Target, a uracil DNA glycosylase superfamily protein: MSILIVGDDKYPEEGLVTHMTGNDYHFDVAAFIPKDISADIDAFRRIICLIYGTDKAKNQIESWTTNESSGVDVAVDILEEKHVMLVNKTNNCWKIKKFLKDNPNYKTVILLGNKAYKLKETLDKLSIDITILSYPHPSERSGDSIYWRDIDYIHKVSKYNKIEDLEKVFRIGRK

Starting design, a 64-residue minibinder: MTEEEIEALLREEREAVESRDLEAIYFELVQLTQLADEYGDERLIEAKDNAKEALRSVYREQNR

Folding the sequences together gives this model.
């Protein structure tokens, strides 16, 4: 089972990643992955918690740091180990549509952030068998949530899916 | 997969790598990773490995 996660915009366009600390550099192709893996960037940590699980995320990031992995190395590891593709929405709408049409094994699309959410209507029109889940961008300032700051807020906003649906996709709460 | 489908994927990989466009190479790598694993075709495995190395090489070149 393969998962497509769509982020908002590429940094450093006008829509800067405004809530990250220290290092704002990103690998331009893969969403959420900084060029400096050792930077303490909330969005990156939260995405790794989601993909690898909360109990393994810290060790995984430490391993990449120790190995001096590039953003590409991280993206390749995530793809090969977890079957997750990370894409920014900006300038990729037609590529995302084509990719989903050409790659039917990608049956789950996760939209993270308000700009990525705008893709939902376009994807609904493709008439392909996919599940679309939407959540806030993982860089948003809020609470102490493992994935996002405020799970209660997420559950109150009608355009967002329930956290349980996200956990089911990654099987974090199963077994 | 048909031989024609395999040949098309190999062509798409070569074109993406030659373009030196990181996004194009990444999209091809994602597709090849799944199809090589699913079908085990040695040509697809070789194309996947080539795309992966190209992604790393082009990235290093563009981010020096």
């Amino acid at each position: 089972m393969s998962i497509l996660i769509v982020g908002d915009d590429k940094y450093p366009e006008e829509g800067l990643v405004t809530h990250m600390t220290g290092n704002d550099y990103h690998f331009d192709v893969a969403a959420f992955i900084p060029k400096d893996i050792s930077a303490d960037i909330d969005a990156f940590r939260r995405i790794i918690c989601l993909i690898y699980g909360t109990d393994k995320a810290k060790n995984q990031i430490e391993s990449w740091t120790t190995n001096e992995s590039s953003g590409v190395d991280v993206a390749v590891d995530i793809l090969e180990e977890k079957h997750v593709m990370l894409v920014n929405k900006t300038n990729n709408c037609w590529k995302i549509k084509k990719f989903l049409k050409d790659n039917p094994n990608y049956k789950t699309v996760i939209l993270l952030g308000n700009k990525a959410y705008k893709l939902k209507e376009t994807l609904d029109k493709l008439s392909i068998d996919i599940t679309i889940l939407s959540y806030p961008h993982p860089s948003e300032r809020s609470g102490d949530s493992i994935y996002w700051r405020d799970i209660d807020y997420i559950h109150k906003v009608s355009k967002y899916n329930k956290i349980e649906d996200l956990e089911k996709v990654f099987r974090i709460g199963r077994k | 997969m048909t031989e024609e489908e395999i040949e098309a994927l190999l062509r798409e990989e070569r074109e993406a790598v030659e373009s030196r466009d990181l996004e194009a190479i990444y999209f091809e790598l994602v597709q090849l990773t799944q199809l090589a694993d699913e079908y085990g075709d040695e040509r697809l495995i070789e194309a996947k490995d080539n795309a992966k190395e190209a992604l790393r090489s082009v990235y290093r070149e563009q981010n020096r």

All structures and effects on binding described here were computed, and none has been tested by experiment.

## Mutant 1: F27Q

F27Q made the binder a far poorer predicted partner than the starting design, the first baseline. In helix 2, the binder's F27 had rested against the target's M85, V87, K95 and F99, a largely nonpolar surface. With glutamine there, the complex could not be modelled reliably, suggesting that a polar amide was a poor substitute for the ring.

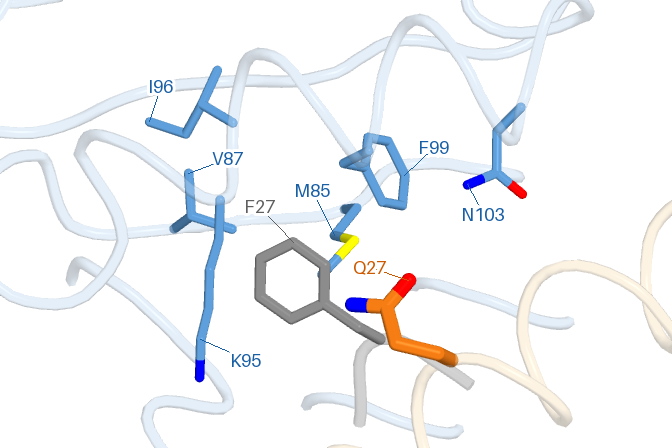
F27Q among the target's M85, V87, K95, I96 and F99, with the old side chain in gray, the new one in orange and target residues in blue. Each close-up shows one of several predicted models, with close polar atoms joined by dashes; only those that persist from model to model count as bonds in the text.

## Mutant 2: Q34P

Q34P underperformed the baseline in silico. The binder's Q34 had only grazed the target's N105 and Y106. Proline settled against Y106, while the binder's V30 backbone gained a hydrogen bond to that tyrosine and its D37 gained one to the target's H83. These gains did not explain the decline. Proline may have strained helix 2, since it lacks a backbone NH.

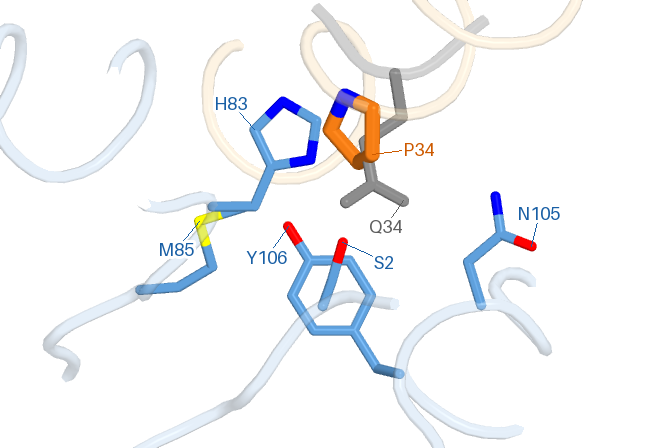
Q34P beside the target's H83, N105 and Y106.

## Mutant 3: N63E

With N63E, the modelled interface deteriorated. This position, at the binder's C-terminal end in helix 3, brushed the target's K35 both before and after. The added negative charge formed no salt bridge with that lysine, and the contacts offered no reason for the result.

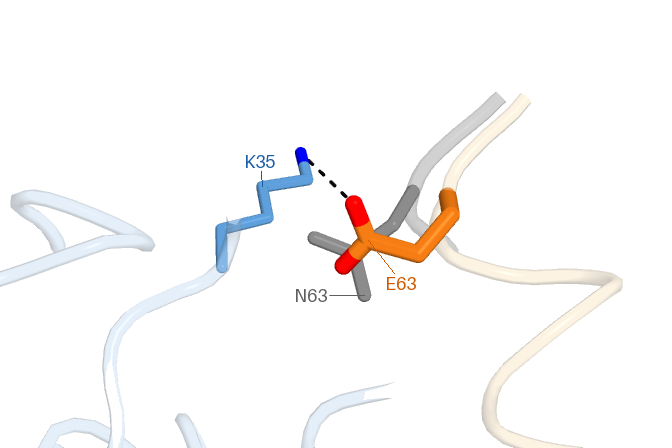
N63E and the target's K35.

## Mutant 4: E23D

E23D was expected to enhance affinity and became the baseline. In helix 2, the binder's E23 had touched the target's V29, hydrogen-bonded to N92 and formed a salt bridge with K95. The shorter aspartate kept only a packing contact with K95, while the binder's F27 additionally reached the target's I96. Better seating of that ring may have outweighed the lost polar bonds.

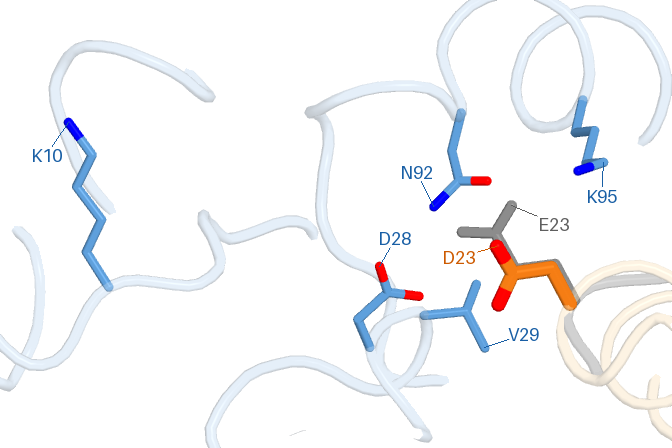
E23D near the target's V29, N92 and K95.

## Mutant 5: Y26F, L29F, L55P

Together, Y26F, L29F and L55P were expected to hurt binding severely. Without its hydroxyl, binder residue 26 lost the hydrogen bond to the target's L86 backbone, although the ring stayed against V29, A75 and M85. The binder's F29 kept the contact with target L79 and added E80, and its P55 still met target V72. The binder's Q31 also lost its hydrogen bond to target N103. The missing hydroxyl and a proline within helix 3 were both plausible causes, but their effects could not be separated.

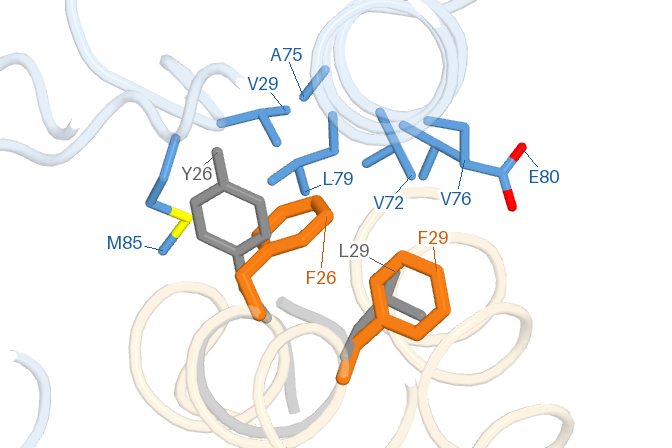
Y26F and L29F with the target's V29, A75, L79, E80 and M85.

## Mutant 6: L22F

L22F left predicted binding about level, and the baseline stood. The binder's L22, in helix 2, had made no stable contact with the target, whereas phenylalanine reached the target's V29 and V72. Meanwhile, the binder's Y26 lost contact with V29 and its Y59 gained it, so the extra ring seemed mainly to redistribute nonpolar packing.

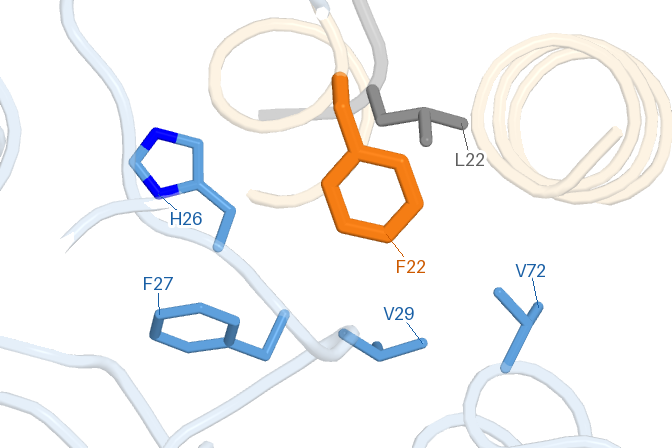
L22F next to the target's V29 and V72.

## Mutant 7: V30G

V30G outperformed the baseline in silico and was carried forward. The binder's V30 had lain against the target's L79, M85, F99 and Y106. Glycine gave up this packing and made a backbone hydrogen bond to Y106. Along helix 2, the binder's Y26 gained packing with target L86, T33 reached target E80, and Q34 hydrogen-bonded to target N103. Glycine usually destabilizes a helix, but removing the side chain here may have let the helix sit more snugly.

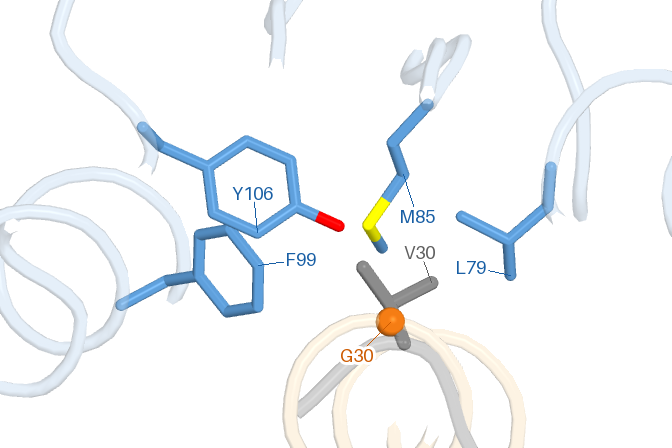
V30G facing the target's L79, M85, F99 and Y106.

## Mutant 8: L22E, F27L, L29N

The combination of L22E, F27L and L29N was a much poorer predicted binder. In the baseline, the binder's L22 met target V29, its L29 met target L79, and its F27 filled the site around target M85, V87, I96 and F99. No dependable bound arrangement emerged for the mutant. Shrinking F27 while making two leucines polar probably removed too much hydrophobic surface, though no single mutation could be blamed.

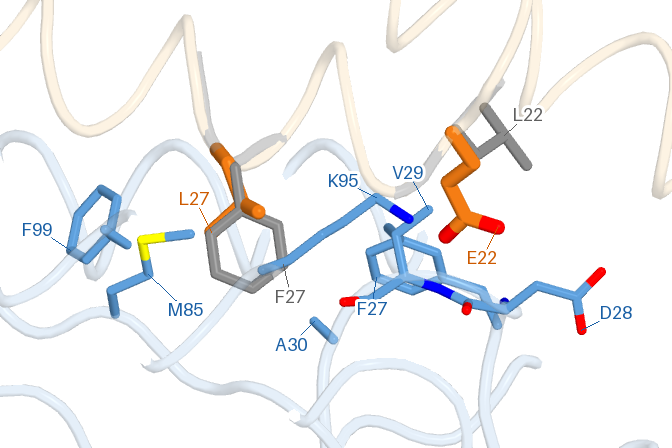
F27L and L22E laid onto the earlier design's pose, with the target's V29, M85, K95 and F99.

## Mutant 9: E12G

E12G made no appreciable difference to the modelled interface and was not kept. Binder position 12 lay in helix 1 and had no lasting target contact with either residue. Elsewhere, the binder's D23 gained a salt bridge to target K10 and its L55 lost contact with target V29, to no net effect.

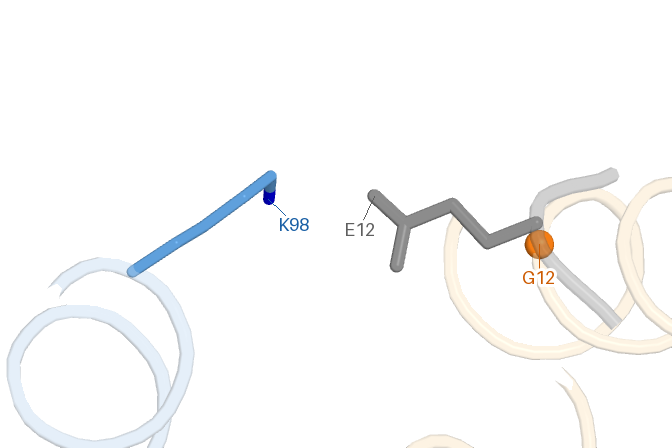
E12G and the target's K98.

## Mutant 10: D23Y, Y26I, Y59L

D23Y, Y26I and Y59L underperformed by a wide margin in silico. The binder's Y26 had contacted the target's V29, A30, M85 and L86 and hydrogen-bonded to the L86 backbone; isoleucine only skimmed that region. In helix 3, the binder's L59 kept target V72 but exchanged target F27 for V29. The binder's new Y23 lay against target N92 and K95. Losing Y26 looked the likeliest cause, although it was not isolated.

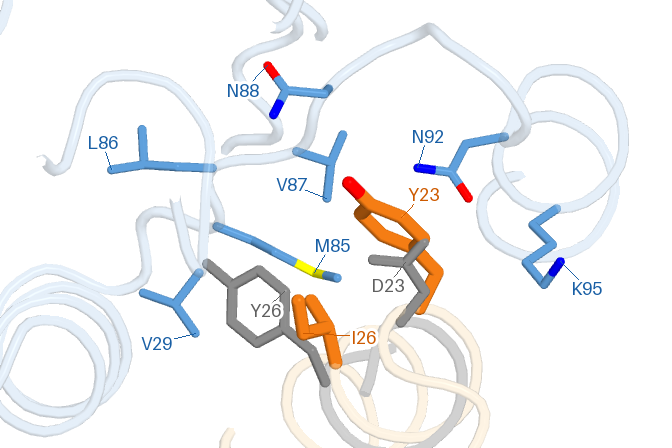
Y26I and D23Y with the target's V29, M85, L86, N92 and K95.

## Mutant 11: F27A

F27A was expected to reduce affinity sharply. The binder's phenylalanine had contacted the target's M85, V87, N92, K95, I96 and F99, whereas alanine reached only F99. The binder's D23, Y26 and Q34 lost contacts too. Alanine is nonpolar and suits a helix, so this result, alongside F27Q, suggested that the site needed bulk as well as hydrophobicity.

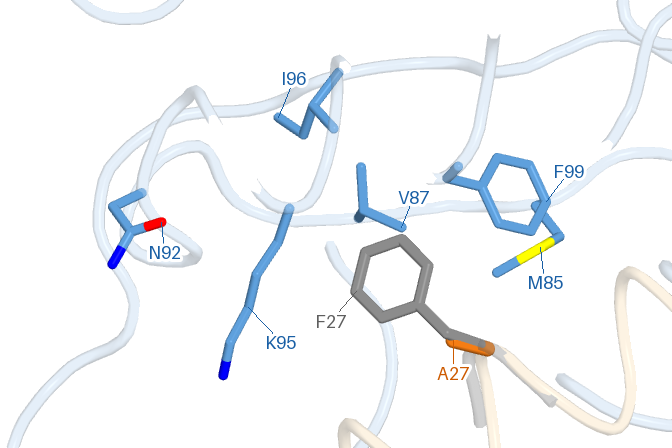
F27A amid the target's M85, V87, N92, K95, I96 and F99.

## Mutant 12: L29I, Q31Y, D37Y

The modelled interface worsened with L29I, Q31Y and D37Y. At binder position 29, the β-branched isoleucine scarcely reached target L79. The binder's Y31 traded glutamine's hydrogen bond to target N103 for bonds to K98 and D102, and leaned on F99. Its Y37 found no stable partner, where aspartate had grazed target H83. The binder's Q34 also lost its hydrogen bonds to target N103 and N105, so the new interactions apparently failed to repay the losses.

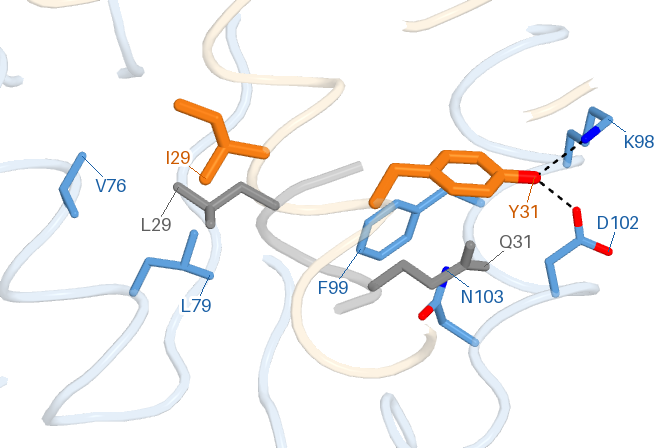
Q31Y and L29I with the target's L79, K98, F99, D102 and N103.

## Mutant 13: T33V, Q34P, Q62L

T33V, Q34P and Q62L produced a far poorer predicted binder. The binder's T33 had touched target L79 and E80, its Q34 had hydrogen-bonded to target N103 and N105, and its Q62, in helix 3, had made no regular contact. The mutant's placement on the target was too uncertain to interpret. Proline could not have preserved the glutamine's bonds, but its share of the decline remained unknown.

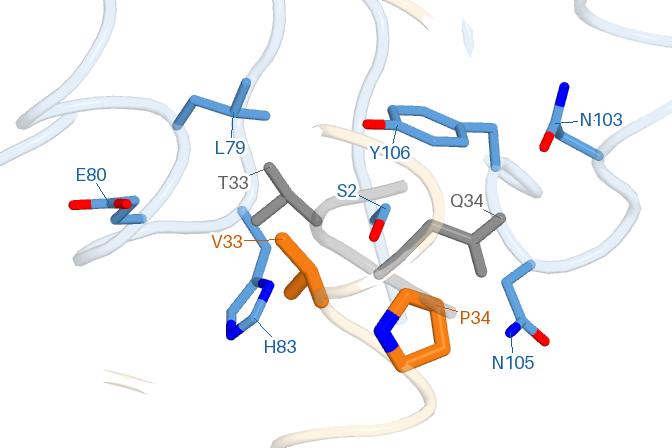
Q34P and T33V laid onto the earlier design's pose, with the target's L79, E80, N103, N105 and Y106.

## Mutant 14: A24R, Q31K, R56K

A24R, Q31K and R56K performed on a par with the baseline in silico and were not adopted. Binder residue 24 stayed at the fringe of target K95. The binder's K31 still touched target N103, but neither it nor Q34 hydrogen-bonded to it. In helix 3, K56 preserved the salt bridge to target D73 and added contacts with V72 and V76, suggesting that either positive side chain could serve there.

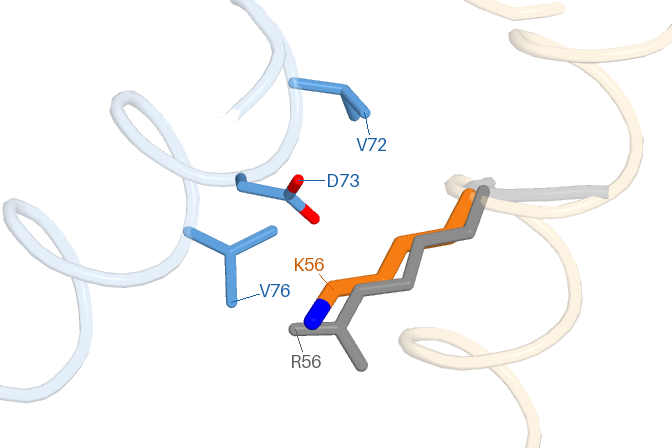
R56K beside the target's V72, D73 and V76.

## Mutant 15: D23A, L29F, T33V

D23A, L29F and T33V improved the modelled interface, and this mutant became the baseline. The binder's A23 touched target V29 as well as K95. Its F29 extended from target L79 to V76 and E80, while its V33 kept E80 and relinquished L79. The binder's Y26 also gained contacts with target F27 and L79. Broader nonpolar packing may have explained the gain, but credit belonged to the set. L29F and T33V had each appeared in a much poorer predicted binder, showing how little a combination revealed about its members.

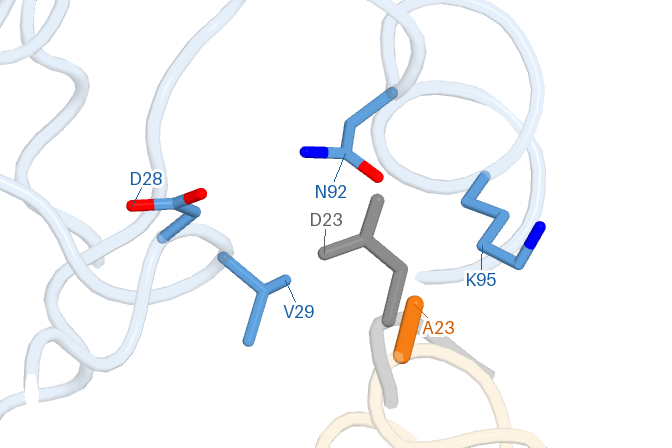
D23A near the target's V29, N92 and K95.

## Mutant 16: Y26V, R56H, Y59E

Y26V, R56H and Y59E were expected to reduce affinity. Valine at binder position 26 retained only target V29 from the tyrosine's broad footprint and lost the bond to the L86 backbone. The binder's H56 touched target V72 and D73 without a salt bridge. Its E59 hydrogen-bonded to target S70 and the G71 and V72 backbone, but gave up the tyrosine's contacts with target Y25, H26 and F27. The new polar bonds seemingly could not replace the rings and charge pair.

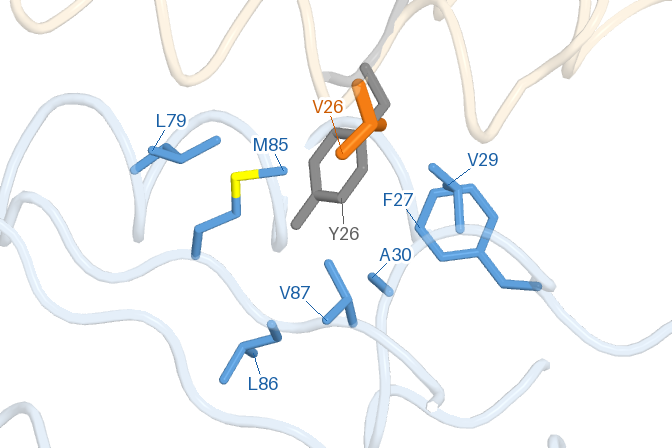
Y26V with the target's F27, V29, A30, L79, M85 and L86.

## Mutant 17: Q31M, Q34P, R56K

Predicted affinity held roughly steady with Q31M, Q34P and R56K, leaving the baseline in place. The binder's M31 and P34 gave up hydrogen bonds to target N103 and N105. Instead, methionine lay against target F99 and N103, and proline against H83, N105 and Y106. The binder's K56 again paired with target D73. Packing may have offset the lost bonds; in any case, the cost of proline at 34 appeared to depend on context.

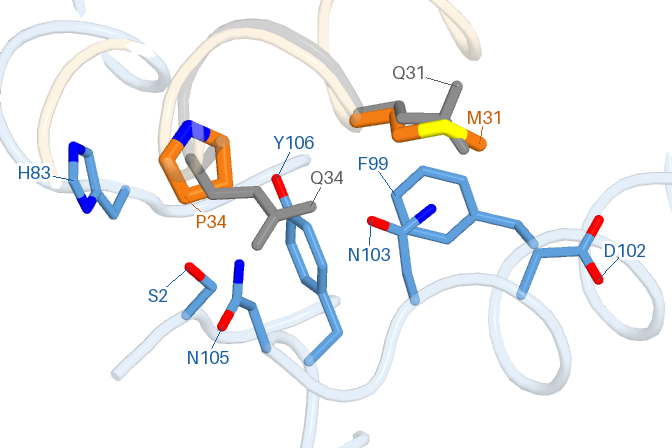
Q34P and Q31M with the target's H83, F99, N103, N105 and Y106.

## Mutant 18: V33A, E38I, L55E

With V33A, E38I and L55E, the modelled interface deteriorated greatly. The binder's A33 lost valine's contact with target E80, and its I38 lost glutamate's hydrogen bond to target N105. Its E55 put a charge against the nonpolar target residues V72 and V76, which leucine had only brushed. The binder's D37 also lost its bond to target H83. Desolvating the new carboxylate may have been costly, but any of the mutations could have contributed.

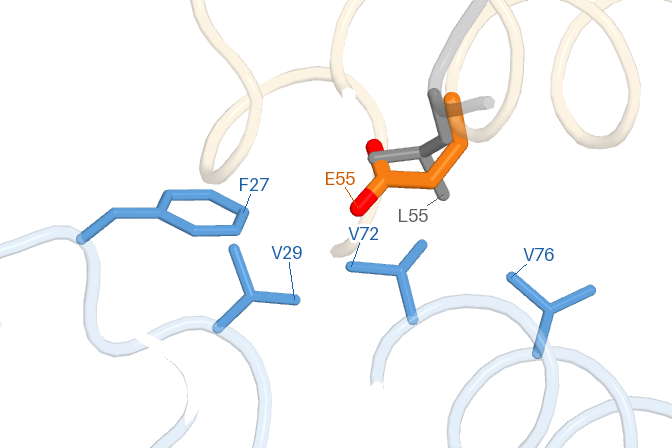
L55E near the target's F27, V29, V72 and V76.

## What the predictions favored

Mutant 15 was the best design overall, differing from the start by E23A, L29F, V30G and T33V. It was a far better predicted binder, with a confidently modelled interface.

Final sequence: MTEEEIEALLREEREAVESRDLAAIYFEFGQLVQLADEYGDERLIEAKDNAKEALRSVYREQNR

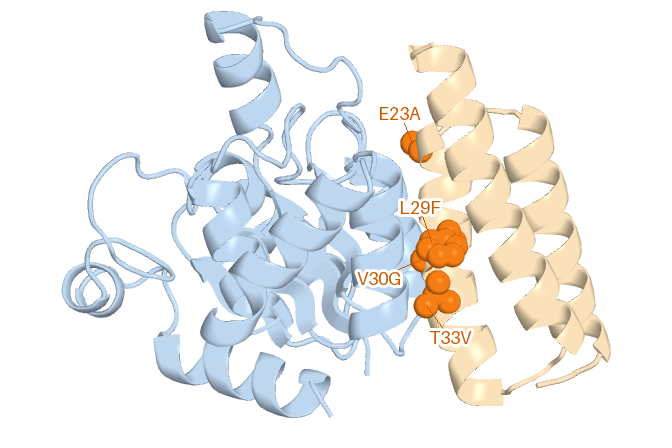
The whole final complex, with the target in pale blue, the binder in pale orange and side chains that differ from the start as orange spheres.

The predictions favored aromatic anchors on binder helix 2. The clearest was F27, in the site formed by the target's M85, V87, I96 and F99. The binder's Y26 supplied both a ring across target V29, A75, L79 and M85 and a hydrogen bond to the L86 backbone. Every mutant lacking it fared worse, though all carried other mutations.

Around these anchors, the models preferred glycine over valine at binder position 30, facing target Y106, and a short side chain at 23, where a salt bridge to target K95 was dispensable. F29 and V33 suited the target's V76, L79 and E80 surface, on the evidence of a combined mutant. The binder's Q31, Q34, D37 and E38 hydrogen-bonded along the target's H83, N103 and N105 edge, although nonpolar residues at 31 and 34 were tolerated in one combination.

On helix 3, the favored design placed K48 and K52 opposite target E80, a positive residue at 56 opposite D73, and Y59 against the target's Y25 to F27 loop and V72. The predictions argued most firmly against small or polar replacements for the binder's F27. More tentatively, they argued against removing its Y26 or Y59, placing proline or a negative charge at 55, and introducing proline at 34, which never accompanied a gain.